# Shaping a minibinder against an acidobacterial cytochrome c

A tryptophan on a strand of this cytochrome c from Acidobacteriota offers a binder both a broad ring to lean on and hydrogen-bonding partners. Beside it lie an isoleucine and a helical face rich in aromatic residues.

Target: MSRARRFPVLAAVVAAVALASCTGEETGPPFREVAGTRLLMASVMEPAADHLWASVGWIITPEGEEKIQPQTDEEWILVRNAAVTLAESGNLLMMDRRKMDDEDWIGWSRDLIDAGDAAMQAADARDVQGEQVYFACAGCHAQYWANDPNQFRQ

Starting minibinder: SKADYRDMLAQLKFRLMMHPKAMAELGERHDHLERMVNSPDFDEEAFLKKLRQFSVDLKEIEAQ

Structure prediction before any mutation:
Amino acid sequence: MSRARRFPVLAAVVAAVALASCTGEETGPPFREVAGTRLLMASVMEPAADHLWASVGWIITPEGEEKIQPQTDEEWILVRNAAVTLAESGNLLMMDRRKMDDEDWIGWSRDLIDAGDAAMQAADARDVQGEQVYFACAGCHAQYWANDPNQFRQ
Amino acid sequence: SKADYRDMLAQLKFRLMMHPKAMAELGERHDHLERMVNSPDFDEEAFLKKLRQFSVDLKEIEAQ
Repeated sequence: MSRARRFPVLAAVVAAVALASCTGEETGPPFREVAGTRLLMASVMEPAADHLWASVGWIITPEGEEKIQPQTDEEWILVRNAAVTLAESGNLLMMDRRKMDDEDWIGWSRDLIDAGDAAMQAADARDVQGEQVYFACAGCHAQYWANDPNQFRQ
Repeated sequence: SKADYRDMLAQLKFRLMMHPKAMAELGERHDHLERMVNSPDFDEEAFLKKLRQFSVDLKEIEAQ
């Protein structure tokens, strides 16, 4: 009479599967993505980047090179705010419906966060260097945008 | 300074990355400028002449 030994084995297998399923659950509030990646870039990221680049950078002409930078505390605050917007946008890019993968997309998004954070601190010090943000933007665009700009949702 | 020139080249590189025609036409010239600024025998006058012409040419392509 070995019928009882088979029931304990089946119960153990079911319990193991249930435990594995429970350990895989995520916790936290559900995020609601309003815009697709394309609209997020056009409405949030590009205006912030345009402001930062118009405020800090170089004008290069046949006559020479001129450094552009803020002249007042209020102007520096606006540059800091643009940097914060770009940094936080890296977190927005990593949301499930926007990310293109869990590998290089995450790496580029974190590079943007780091660059924006560095630019924010540099703006507080009145010493922003443009290249920190440029490379984070360029890397992602070279990989995802250059050959297929229509792959992104509105 | 060389740090300033590298910052200028980074700004220009981003503009190339955002404009496929400009990258195709000017990408090798940008690479050459980067090699010049990183060379131990850096010739600043020659670099600035090429940089300024690069900027003119880039603006013309972007306006098309």

The binder's helix 1 runs from the target's Trp58 along the helical face, while helix 3 meets the target's Ile60, Pro62 and Glu65. All structures and outcomes here are a model's predictions, plausible but never checked by experiment. Each step alters the current lead, the best design so far, and is compared with it.

## The helical face and Ile60

M18L, on helix 1, leaves the score essentially unchanged. Leucine rests against the target's His141 as methionine does, so either nonpolar side chain seems adequate. Met18 stays.

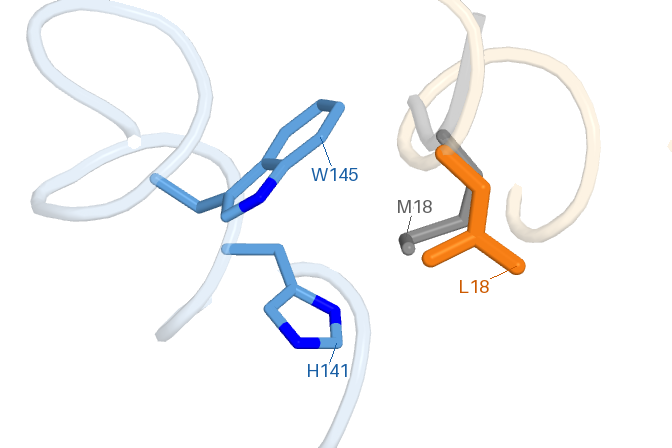
M18L near the target's His141 and Trp145, with the old side chain gray, the new one orange and target residues blue. In every panel, a dashed line is a polar contact in that particular model; the text follows the consensus of the predictions, so the two can differ.

L51F, on helix 3, makes a poorer predicted binder. The ring keeps leucine's contact with the target's Ile60 and reaches Glu65, but the binder's Arg52 leaves the target's Pro62, and its Ser55 loses a hydrogen bond to the Ile60 backbone. The extra bulk probably unseats helix 3.

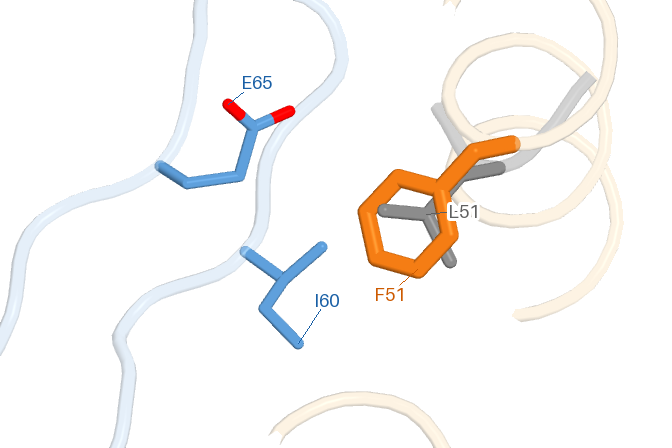
L51F beside the target's Ile60 and Glu65.

With F14L, on helix 1, predicted binding holds about level. Leucine retains the target's Trp53 and Tyr134 while giving up Cys137 and Ala138, which suggests that the phenylalanine's longer reach is dispensable. Phe14 remains.

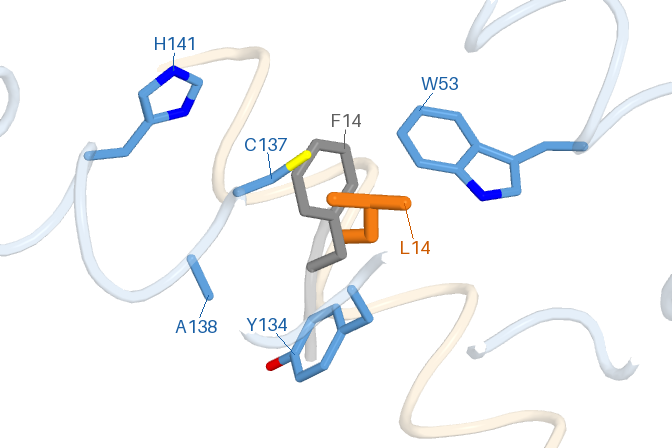
F14L among the target's Trp53, Tyr134, Cys137, Ala138 and His141.

L12H, also on helix 1, is inferior by the score. Histidine still touches the target's Ile60, and the binder's Leu48 gains a contact with the target's Glu65. A polar ring is probably a poor partner for isoleucine's hydrocarbon side chain.

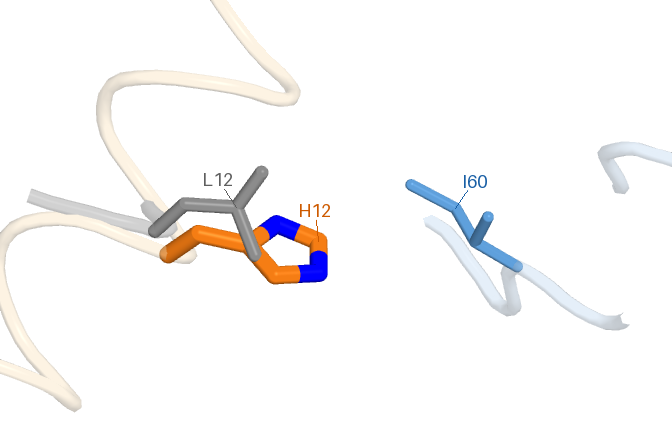
L12H next to the target's Ile60.

A10Y makes no appreciable difference to the score. Tyrosine keeps alanine's contact with the target's Glu131 and adds Phe135, while the binder's Phe14 slips off the target's Cys137. Covering more surface does not automatically help, and Ala10 stays.

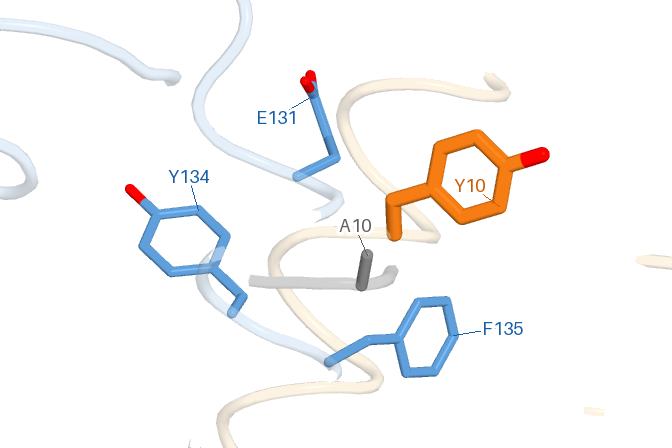
A10Y with the target's Glu131, Tyr134 and Phe135.

## Around Trp58 and the strand beyond it

Together, D7E and K13M on helix 1 score about the same as the current lead. Glu7 still leans on the target's Trp58 but loses aspartate's hydrogen bond to it. It also escapes the like charge of the target's Glu131, forms a salt bridge with Lys67 and bonds to the Gly130 backbone. Neither residue at binder position 13 makes steady contact. Gains and losses may cancel, and the pair is dropped.

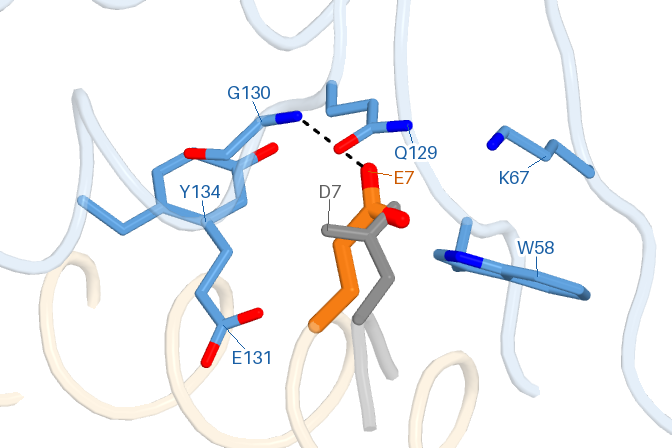
D7E near the target's Trp58, Lys67, Gly130 and Glu131.

L51Y gives a much poorer predicted binder. The model can no longer place the binder reliably, so there are no new contacts to set against leucine's with the target's Ile60. As with phenylalanine, a ring may be too large here.

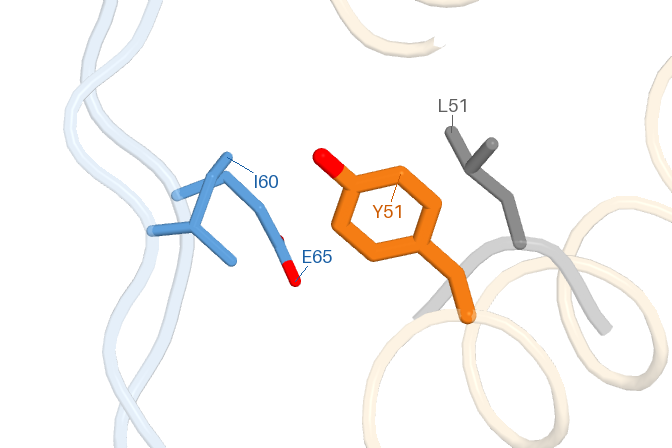
L51Y with the target's Ile60 and Glu65.

The score hardly moves with Q11P. Proline keeps the target's Tyr134 but loses glutamine's hydrogen bond to the Trp58 backbone. Other contacts shuffle along helix 1: the binder's Leu12 leaves the target's Ile60, for instance, while its Met18 reaches the target's Trp145. These shifts may offset one another, although proline usually strains a helix. Gln11 stays.

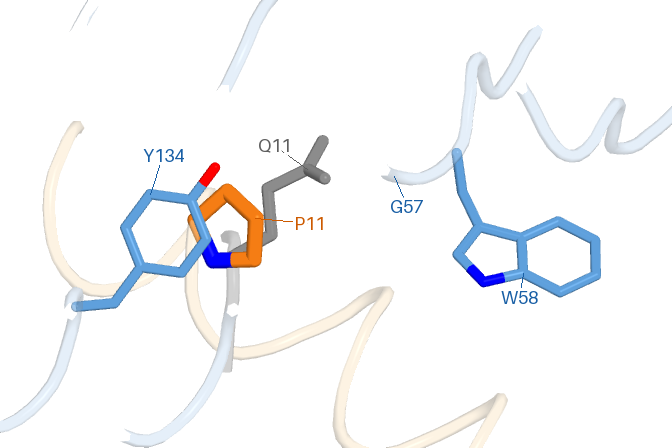
Q11P beside the target's Gly57, Trp58 and Tyr134.

A10G is neither superior nor inferior by the score. Glycine gives up alanine's contact with the target's Glu131 and only grazes Tyr134. Since tyrosine is also neutral, this position appears to contribute little, and alanine is retained.

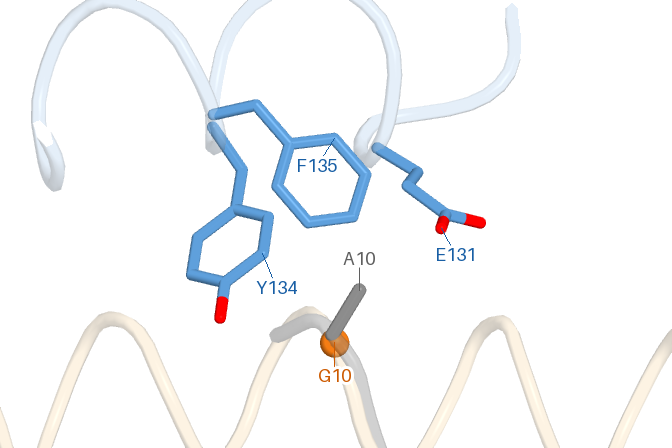
A10G near the target's Glu131, Tyr134 and Phe135.

## From Ala138 to the Pro62 turn

Combining K13M and M17V yields a better predicted binder. Met13 brushes the target's Ala138, where lysine had no steady partner. Val17 keeps methionine's contacts with the target's Ala138 and Ala142 and adds His141, while the binder's Ala10 gains the target's Tyr134. A compact side chain may fit well against the two alanines, but neither change is tested alone. Both enter the current lead.

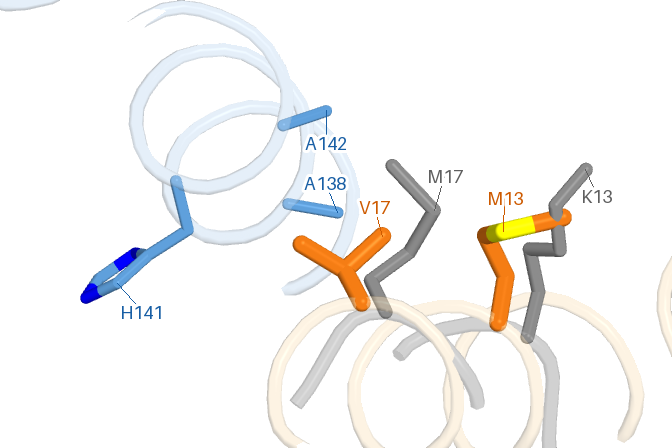
M17V and K13M facing the target's Ala138, His141 and Ala142.

D7N is inferior by the score. In the current lead, Asp7 hydrogen-bonds to the target's Gly130 and Glu131 backbone, and both bonds to and leans on Trp58. Asparagine keeps the backbone bonds and adds one to Gln129, but loses Trp58 entirely, a likely cause of the decline.

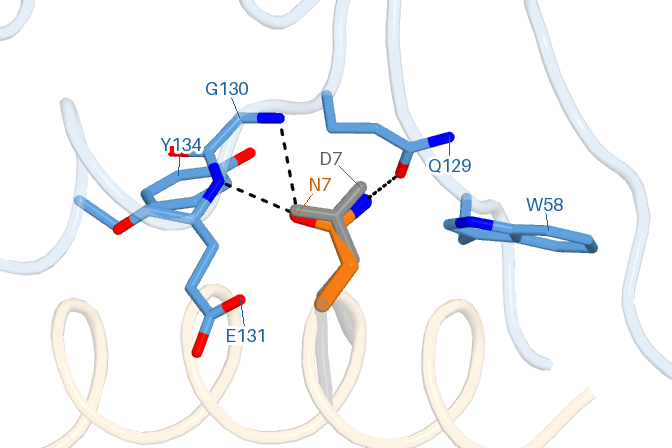
D7N among the target's Trp58, Gln129, Gly130 and Glu131.

L51E produces a far poorer predicted binder. It trades leucine's contact with the target's Ile60 for a negative charge beside Glu65. The binder's Arg52 leaves the target's Thr61 and Pro62, and its Ser55 loses the backbone bond. A new salt bridge from binder Asp4 to target Lys67 does not compensate. Taken with the rings, this suggests that position 51 needs both moderate size and a nonpolar surface.

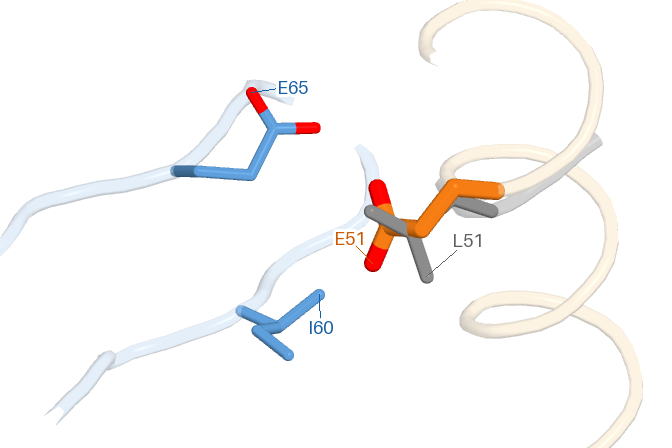
L51E beside the target's Ile60 and Glu65.

M13I is an even match for the current lead by the score. Isoleucine contacts the target's Phe135 instead of skimming Ala138, apparently an equivalent exchange. Met13 stays.

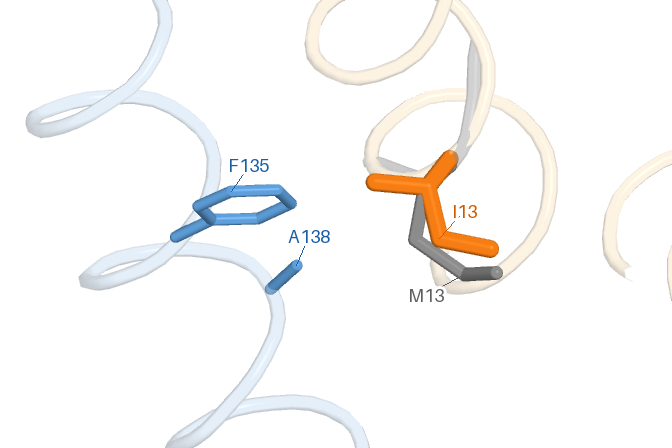
M13I with the target's Phe135 and Ala138.

The pair D4H and R52F is greatly inferior by the score, and the model finds no dependable arrangement for the complex. In the current lead, Asp4 touches the target's Trp58, while Arg52 lies against the target's Thr61 and Pro62 and pairs with Glu65. Phenylalanine cannot form that salt bridge, but either change could be responsible.

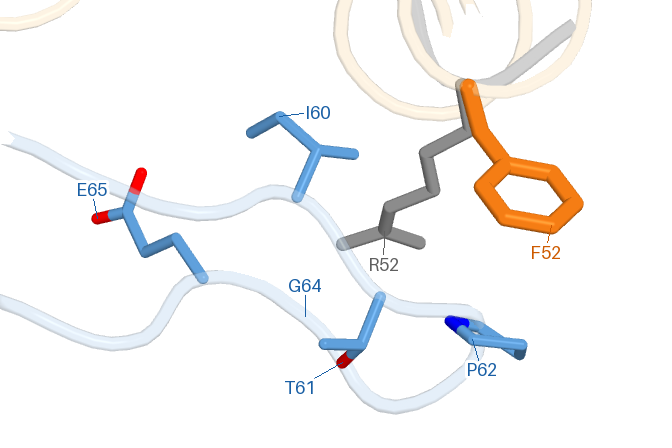
R52F near the target's Thr61, Pro62 and Glu65.

## The Trp58 flank and the ends of helix 1

D7Y is superior by the score and joins the current lead. Tyrosine replaces aspartate's hydrogen bonds with one to the target's Val56 backbone and spreads across Gly57, Trp58, Gln129, Gly130, Glu131 and Tyr134, though the binder's Ala10 loses the target's Glu131. The ring probably fills space that the smaller polar residues leave open, while preserving the Trp58 contact that asparagine loses.

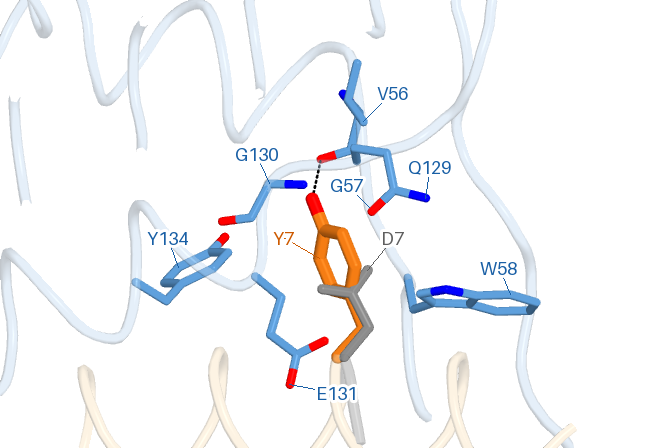
D7Y among the target's Val56, Gly57, Trp58, Gln129, Gly130, Glu131 and Tyr134.

D4M with Q11W makes a much poorer predicted binder, whose placement is too uncertain to read contacts from. Both original residues touch the target's Trp58, and Gln11 also bonds to its backbone and contacts Tyr134. Proline gives up that bond without penalty, so crowding by tryptophan is a likelier cause than the lost bond, though the change at position 4 may also matter.

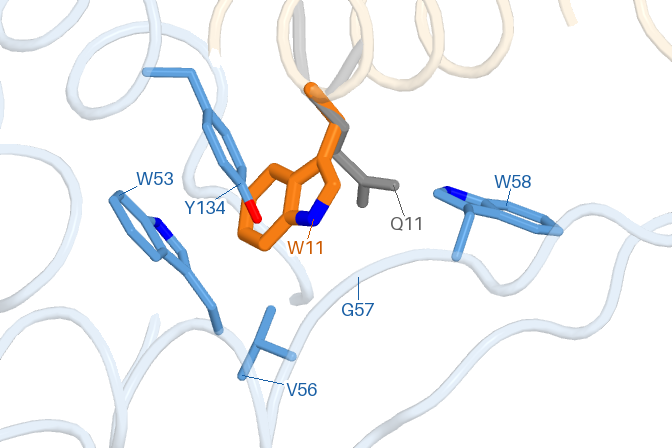
Q11W, laid onto the earlier design's pose, near the target's Trp53, Trp58 and Tyr134.

With L12F the design becomes a better predicted binder, and the change is kept. Both side chains touch only the target's Ile60, so the contacts alone do not explain the gain. A larger nonpolar face may cover the isoleucine more fully, without histidine's polarity.

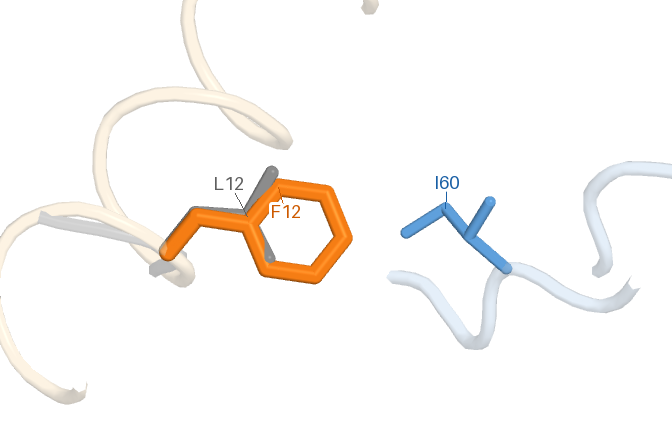
L12F against the target's Ile60.

P20A, on helix 2, leaves predicted binding much as it is. Neither residue has a steady contact with the target, which probably explains the indifference. Pro20 stays.

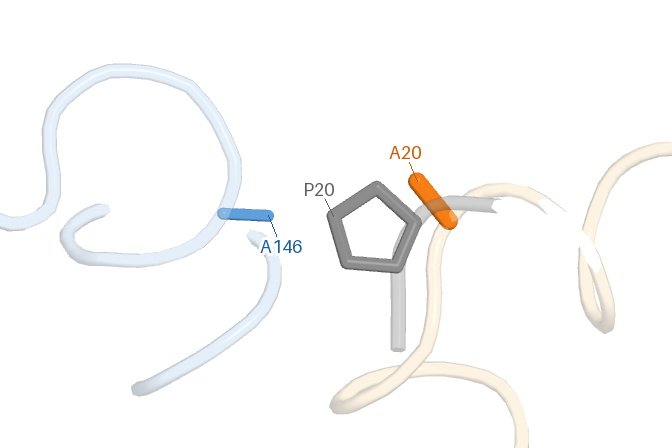
P20A with the target's Ala146.

## What the target wants

The best design carries D7Y, L12F, K13M and M17V. It is a far better predicted binder than the start, with a confidently modelled interface.

Final minibinder: SKADYRYMLAQFMFRLVMHPKAMAELGERHDHLERMVNSPDFDEEAFLKKLRQFSVDLKEIEAQ

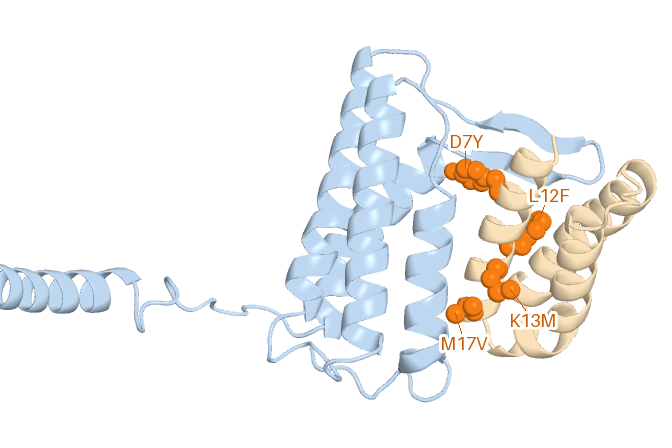
The final complex, with the target pale blue, the binder pale orange and side chains that differ from the start as orange spheres.

On helix 1, the predictions favor tyrosine at position 7, lying between the target's Trp58 and its loop from Val128 to Gly130, and now hydrogen-bonded to the Gly130 backbone. They also favor a large nonpolar ring at position 12, joining the binder's Met8 on the target's Ile60. The binder's Gln11 spans the target's Trp58 and Tyr134, while nonpolar residues at binder positions 14, 17 and 18 cover the helical face. Val17 is supported only in combination with Met13, and positions 10, 13 and 20 tolerate the alternatives tried.

On helix 3, the predictions favor leucine at position 51, in an arrangement where the binder's Ser55 bonds to the target's Ile60 backbone and its Arg52 pairs with the target's Glu65. They argue against rings or a negative charge at binder position 51, histidine at 12 and asparagine at 7. The combinations D4H with R52F and D4M with Q11W are also best avoided, though the share of each change is unknown.